Recognition of ribosomal protein eL22 by an antibody Fv

The binder covers a surface of the large ribosomal subunit protein eL22, from Digenea, where a helix runs out into a loop. Acidic side chains mix with aliphatic ones along this stretch, flanked by a phenylalanine patch and the polar end of a strand.

Target sequence: MVVATAQKKKPQKPSGKKKQVHRFTIGCAPKVIDEDILDMVSLEKYLKERIKVNNKLNNLGKEVHIDHESNSVTVTANIPFSKRYLKYLTKKYLKRHKLRDFLRVVSKSKDSYELRFYNFETEDTDNEDED

Starting heavy and light variable domains: VH: DVQLQESGPSLVKPSQTLSLTCSVTGDSVTGATRSWIRKFPGNRLEYMGYVSIVGTTNYNPSLKSRISITRDTSKNQYYLDLNSVTTEDTATYYCANRLGVYWGQGTLVTVSA VL: DIVLTQSPATLSVTPGNSVSLSCRASQSVYTNFHWYQQKSHESPRLLIKYATTLLSGIPSRFRGRGRGTRFRLSINSVETEDFGMYFCQQGNGRPSTFGGGTKLEIK

Predicted structure:
Amino acid sequence: MVVATAQKKKPQKPSGKKKQVHRFTIGCAPKVIDEDILDMVSLEKYLKERIKVNNKLNNLGKEVHIDHESNSVTVTANIPFSKRYLKYLTKKYLKRHKLRDFLRVVSKSKDSYELRFYNFETEDTDNEDED
Amino acid sequence: DVQLQESGPSLVKPSQTLSLTCSVTGDSVTGATRSWIRKFPGNRLEYMGYVSIVGTTNYNPSLKSRISITRDTSKNQYYLDLNSVTTEDTATYYCANRLGVYWGQGTLVTVSA
Amino acid sequence: DIVLTQSPATLSVTPGNSVSLSCRASQSVYTNFHWYQQKSHESPRLLIKYATTLLSGIPSRFRGRGRGTRFRLSINSVETEDFGMYFCQQGNGRPSTFGGGTKLEIK
């Protein structure tokens, strides 16, 4: 019954300082890698310039980190960041670089996409990213 | 079987344009990323640039306004044009896939007055 | 440009012995790194792509290792057909660049 009103709830209510880390990767299928039609440095730079934080461009700070390897780019976010938003930006990148007609963005896992050439013989959809 | 073969002049005068042809057999010229690589006297290799399977080009910045790589699907060939050559452009020129086992035999081009 | 420094410049070896060639990049190229062999009067031959992947038809005595800035090509039990020039190449930075080469010669 005794509730110290002065200490009421202050220590028990730490602000939500523990943020979920979201990590997503965009990779390439082997054929795409071998033909070198995609510049991962360029994709990384595009994402750095186009990802909005607090509805502002070029505002990544420490909340969003982007790096690349030779055939992939990884986005690590300490703020809410959707896999679908990454797909949207990646598709815009492909269109800007005249690759959208050749490459599709396919969901490979819950945390990754893979860039693949279209297979027009049997493929009839490119909406597999939302498993 | 895929084969690449360079052709063009072996002697070019300074200030002229060096033009080389790579003939592709056993594959469509659009079937792979097609590149030009040269080897200078003294065994230094330089990646000059490529035309990708989707038709985009990427050029070594050291050659930027001087280089053009194009292709012709009806003849199944791709080309190197290098403008305003000097004696420093003397080298063996190779056509090649970007990554693969297919290289031309190379052609020596001498730039000399 | 990313500079690739190969060492040694020349490596003399008796057939049957093993050797290791080094290539160092001026900045990380991750695994976008390749090894070529070139014999006199021949075109370059791709041995290993992406640091470790041996091309079909290349003998298993060749092995690539490394990532980032330091790479090695090993040849176990060198054969007489292995003598020649060896070049490294990176494809991560633009432009792609080559090392200055290592000459493998008979001792």

Residues are numbered sequentially along each chain, and binder residues are marked heavy or light. Every structure and binding outcome here is computed, and none is measured. Each trial makes one or more swaps in the running best and is compared with it.

Trial 1. Think of light Gly93Arg as a predicted upgrade to binding. The glycine, in CDR-L3, has no lasting contact, while the arginine just reaches target Val41. Elsewhere, heavy Tyr50 gains a hydrogen bond and packing with target Asp36, and light Asn92 bonds to target His68, although heavy Arg98 loses its salt bridge to target Asp36. The new arginine's contact is so faint that the benefit may be indirect. The swap is kept.

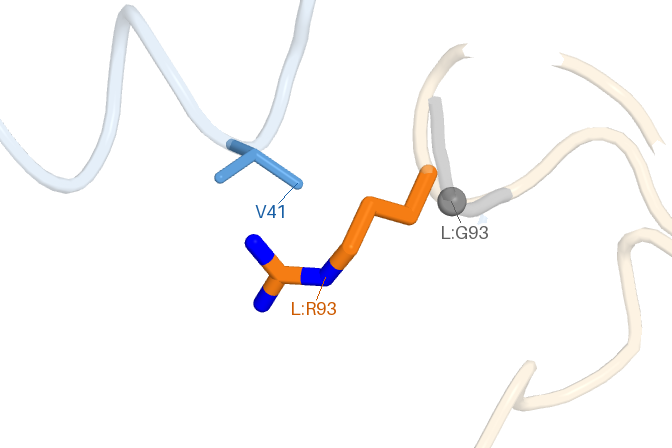
Light Gly93Arg beside target Val41, with the old side chain in gray, the new one in orange and the target in blue. These views use one predicted model apiece and draw its polar contacts as dashes; the discussion ignores those that don't recur across predictions.

Trial 2. Our model estimates that heavy Ala32Ile diminishes binding. The alanine, in CDR-H1, only grazes target Glu35. With isoleucine the binder cannot be placed reliably, so there are no new contacts to explain the loss. The swap is dropped.

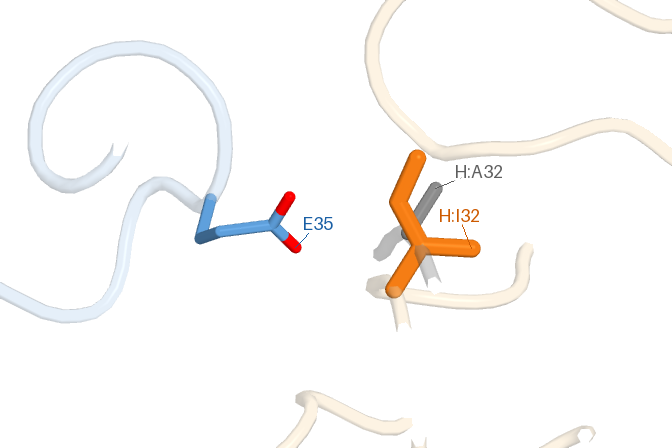
Heavy Ala32Ile beside target Glu35.

Trial 3. With heavy Ala32Leu + heavy Arg98Tyr, the binder is predicted to hold the target more tightly. The leucine brushes target Lys31 as well as Glu35. In CDR-H3, the tyrosine still rests against target Asp36 but gives up the arginine's hydrogen bonds to the backbone of target Ile33 and Asp34. Light Tyr50 gains a bond to target Asp34, and light Asn92 replaces light Thr31 in bonding to target Ser70. Neither swap can be credited alone, and both are carried forward.

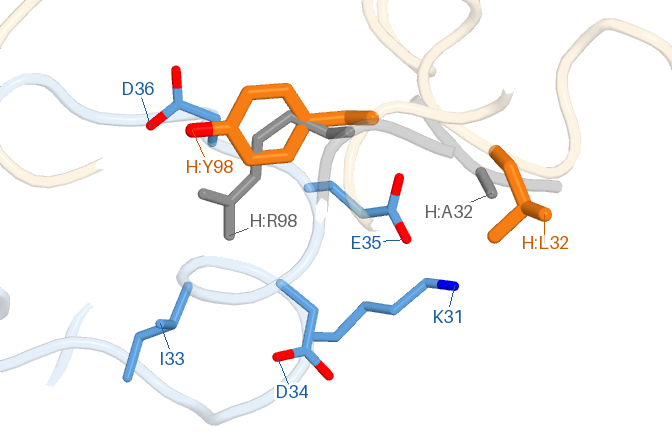
Heavy Ala32Leu + heavy Arg98Tyr with target Lys31 and Ile33 through Asp36.

Trial 4. Predicted affinity for the heavy Leu32Ser variant stays about the same. Serine keeps the faint contact with target Glu35 and loses that with Lys31, while light-chain hydrogen bonds to target Asp34 and Ser70 give way to packing on His68 and Ser70. The leucine's hydrophobic bulk seems dispensable, but the running best is unchanged.

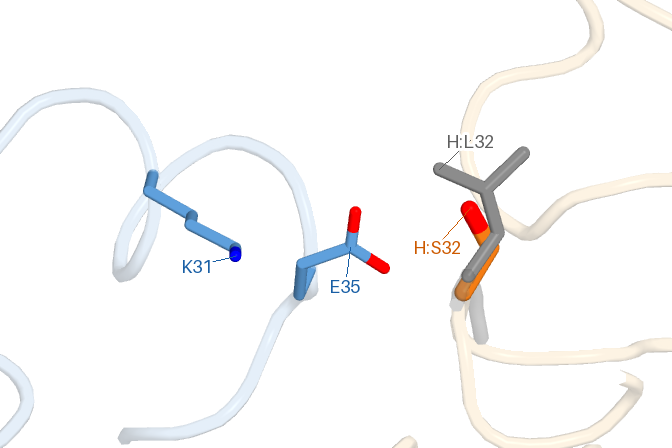
Heavy Leu32Ser with target Lys31 and Glu35.

Trial 5. Heavy Val54Ile counts as an upgrade to modelled binding. In CDR-H2, valine lies against target Phe102, and isoleucine, one carbon larger, also reaches target Ile37. Fuller coverage of this hydrophobic patch is a likely reason, although light-chain contacts around target His68 and Ser70 also shift. The isoleucine joins the running best.

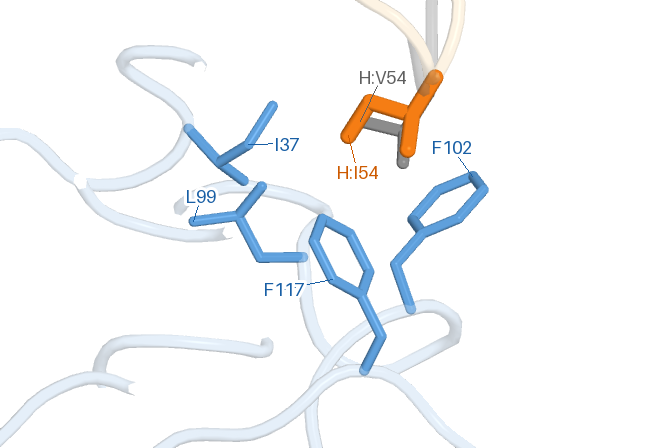
Heavy Val54Ile among target Ile37, Leu99, Phe102 and Phe117.

Trial 6. The model estimates that heavy Leu32Ile + heavy Leu99Ile greatly diminishes binding. Heavy residue 32 loses its touch on target Lys31, and heavy residue 99, in CDR-H3, goes from packing against target Asp34 to skimming it. Light-chain contacts with target His68 and Val41 also disappear, though heavy Tyr98 gains a bond to target Asp36. Both swaps change shape without changing size, and this trial cannot divide the blame. Neither is kept.

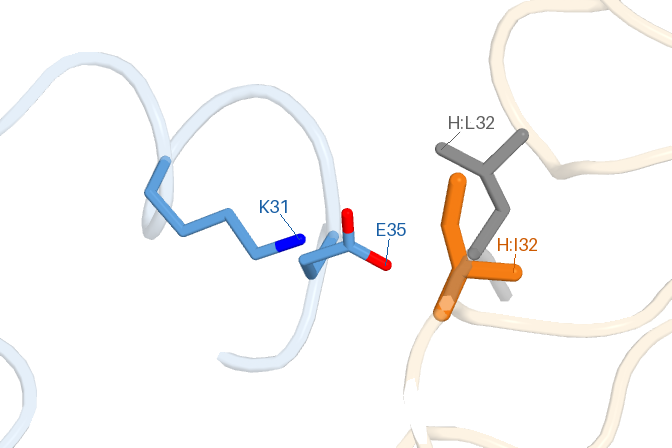
Heavy Leu32Ile with target Lys31 and Glu35.

Trial 7. With heavy Tyr98His + light Tyr50His, the modelled binder appears to bind less tightly. Heavy His98 still meets target Asp36. Light His50, in CDR-L2, keeps the hydrogen bond to target Asp34 but loses the tyrosine's packing against Ile33, and light-chain bonds to target His68 and Ser70 lapse. A smaller, more polar ring may cover target Ile33 poorly, though either swap could be responsible. Both tyrosines stay.

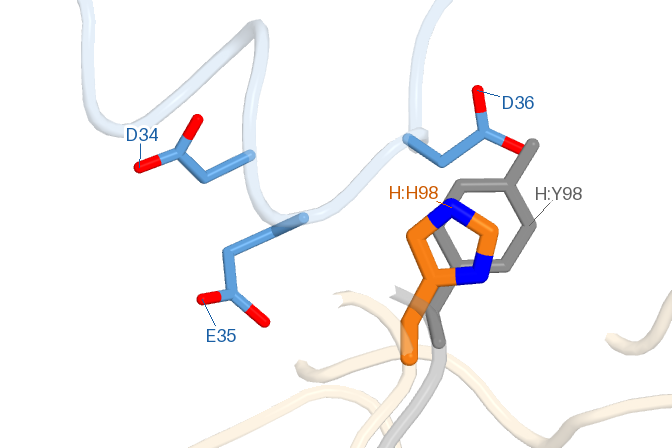
Heavy Tyr98His with target Asp34, Glu35 and Asp36.

Trial 8. Predicted affinity for the light Arg93Ile variant is essentially unchanged. The arginine by now sits against target Val41, which isoleucine only grazes, and no other contact changes. Positive charge therefore seems unnecessary here, despite the acidic surface. The running best retains arginine.

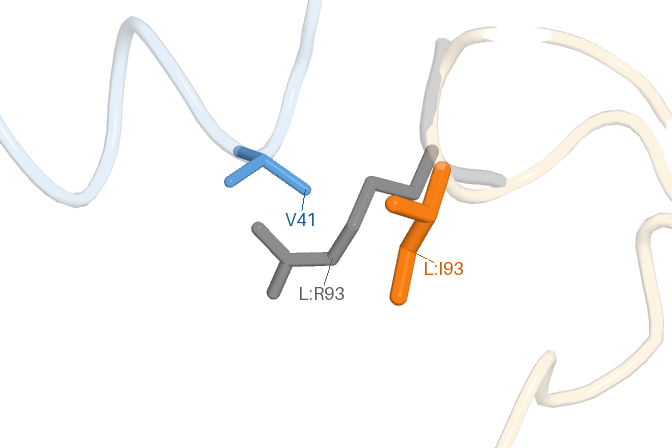
Light Arg93Ile beside target Val41.

Trial 9. Think of heavy Leu32Ile, now on its own, as a large downgrade to predicted binding. This swap is thus sufficient for a loss like that in trial 6. Only a faint contact with target Lys31 disappears, which hardly explains the result. Since the equally large leucine is accepted, isoleucine's particular shape may disturb CDR-H1. Leucine stays.

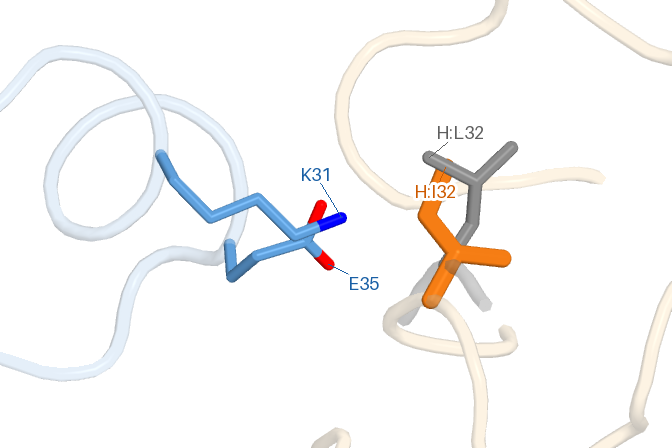
Heavy Leu32Ile near target Lys31 and Glu35.

Trial 10. Our model estimates that light Tyr30Thr boosts binding. In CDR-L1, threonine lies against target His68 and Glu69 just as tyrosine does, so the ring seems unnecessary. The only contact gained is in the other chain, between heavy Ile53 and target Lys31, leaving the cause uncertain. The threonine is carried forward.

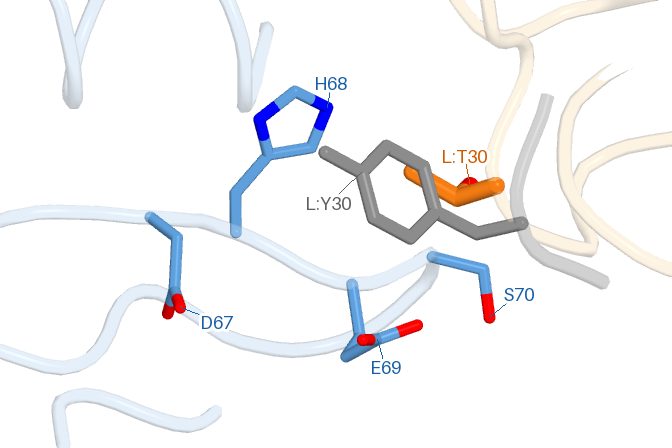
Light Tyr30Thr with target Asp67, His68, Glu69 and Ser70.

Trial 11. With light Arg94Tyr, the binder is expected to bind far less tightly. This CDR-L3 arginine forms salt bridges with target Asp36 and Asp39 and a hydrogen bond to the backbone of Asp36. Tyrosine makes no persistent contact, and a new salt bridge from light Lys49 to target Asp34 does not compensate. The acidic loop probably needs a positive partner at this spot. The swap is rejected.

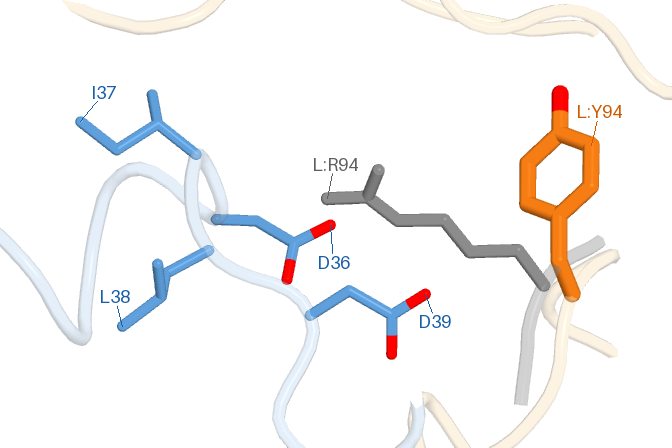
Light Arg94Tyr with target Asp36, Ile37, Leu38 and Asp39.

Trial 12. Predicted affinity for heavy Gly31Glu + heavy Thr33His goes down sharply. Both CDR-H1 positions keep their backbone hydrogen bonds, to target Lys31 and Glu35 respectively, but histidine lacks threonine's side-chain bond to the Glu35 carboxylate. Heavy Tyr50 also loses its hold on the side chain of target Asp36, and heavy Ile53 leaves target Lys31. The missing hydroxyl, added negative charge near an acidic surface, or both could be responsible. Neither swap is kept.

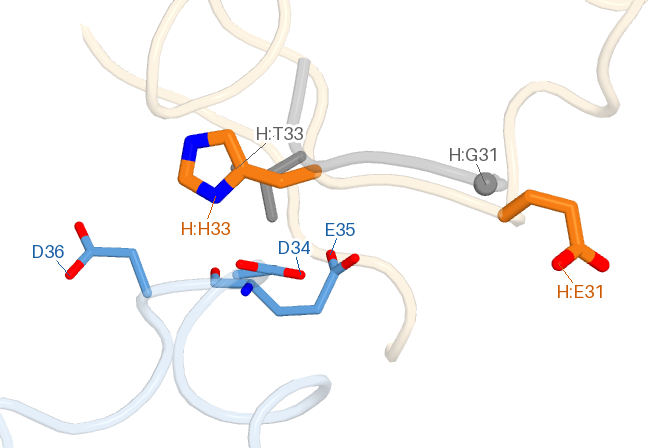
Heavy Gly31Glu + heavy Thr33His with target Asp34, Glu35 and Asp36.

Trial 13. Heavy Thr33His + light Tyr50Arg amounts to a large downgrade in computed binding. Beforehand, the threonine bonds to target Glu35 and the tyrosine covers target Ile33. Afterwards, no trustworthy arrangement of the complex emerges, so contacts cannot be compared. Heavy Thr33His is shared with trial 12 and is suspect, but it is not tested alone. The running best stands.

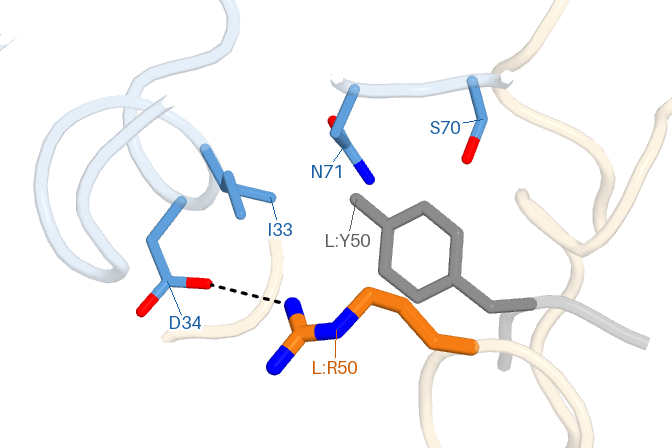
Light Tyr50Arg with target Ile33, Asp34, Ser70 and Asn71.

Trial 14. The model estimates that heavy Ile53Tyr weakens binding. In CDR-H2, either side chain lies against target Lys31, Glu35 and Phe117, and heavy Leu32 even gains packing on Glu35. The contacts do not explain the decline, though a broad ring may fit less comfortably than a compact aliphatic group. Isoleucine is retained.

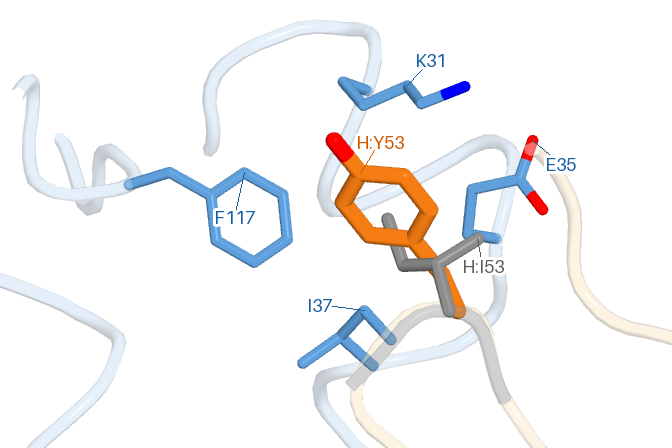
Heavy Ile53Tyr among target Lys31, Glu35, Ile37 and Phe117.

Trial 15. With heavy Ile54Leu, the binder is predicted to bind about as tightly. Leucine keeps target Ile37 and Phe102 but misses Phe117, which the isoleucine by now reaches, and heavy Ile53 slips from target Lys31. This patch seems to accept either isomer. The running best keeps isoleucine.

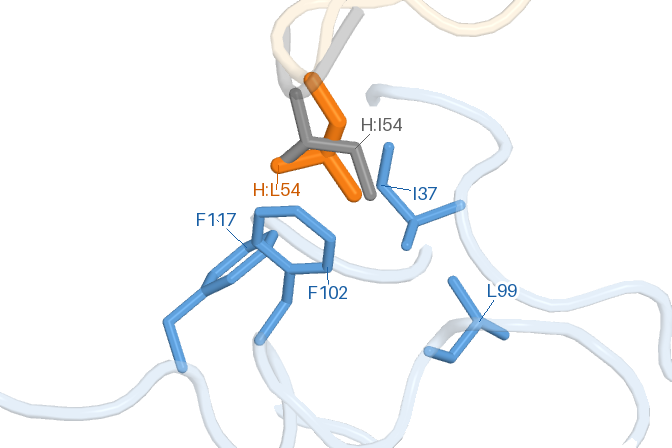
Heavy Ile54Leu among target Ile37, Leu99, Phe102 and Phe117.

Trial 16. Predicted affinity for the heavy Leu32Thr variant stays about level. Threonine exchanges faint contacts with target Lys31 and Glu35 for a hydrogen bond to Glu35, with no evident net gain. Like isoleucine, it branches next to the backbone, so branching alone cannot explain trials 2 and 9. The swap is not adopted.

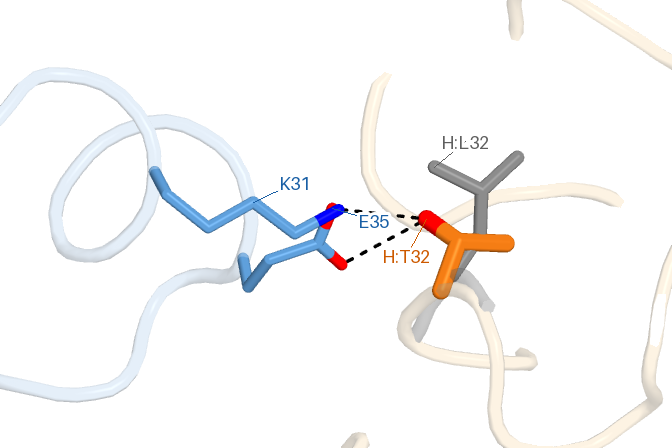
Heavy Leu32Thr with target Lys31 and Glu35.

The overall best is the design from trial 10, carrying heavy Ala32Leu + Val54Ile + Arg98Tyr and light Tyr30Thr + Gly93Arg. It is predicted to bind far better than the start, and its interface is modelled with confidence.

Final sequences: VH: DVQLQESGPSLVKPSQTLSLTCSVTGDSVTGLTRSWIRKFPGNRLEYMGYVSIIGTTNYNPSLKSRISITRDTSKNQYYLDLNSVTTEDTATYYCANYLGVYWGQGTLVTVSA VL: DIVLTQSPATLSVTPGNSVSLSCRASQSVTTNFHWYQQKSHESPRLLIKYATTLLSGIPSRFRGRGRGTRFRLSINSVETEDFGMYFCQQGNRRPSTFGGGTKLEIK

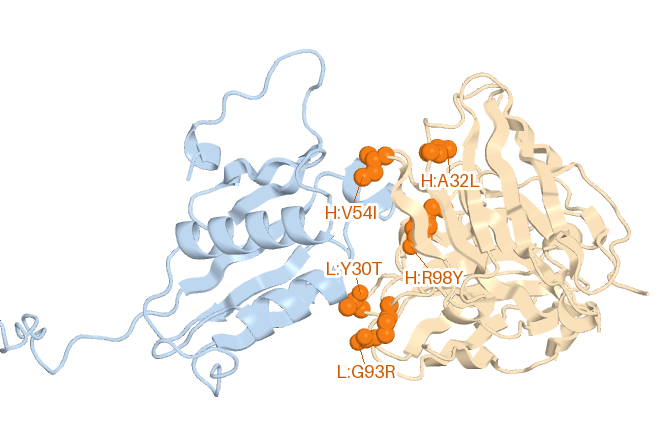
The final complex, with the target in pale blue, the binder in pale orange and side chains that differ from the start as orange spheres.

The predictions favor a binder that meets the target's acidic stretch with well-placed polar groups: light Arg94 at target Asp36 and Asp39, heavy Thr33 at target Glu35, and heavy Tyr50 and Tyr98 at target Asp36. Positive charge is not needed throughout, since light position 93 does as well with isoleucine as with arginine.

Beside this polar center, they favor aliphatic side chains in CDR-H2, with heavy Ile53 against target Phe117 and isoleucine or leucine at heavy 54 against target Ile37 and Phe102. Light Tyr50 covers target Ile33, and threonine is preferred to tyrosine at light 30, by target His68 and Glu69. Heavy 32 accepts leucine, serine or threonine.

They argue against isoleucine at heavy 32 and tyrosine at heavy 53 or light 94. Histidine at heavy 33 or 98, glutamate at heavy 31, and histidine or arginine at light 50 also deserve caution, though that evidence comes only from paired swaps.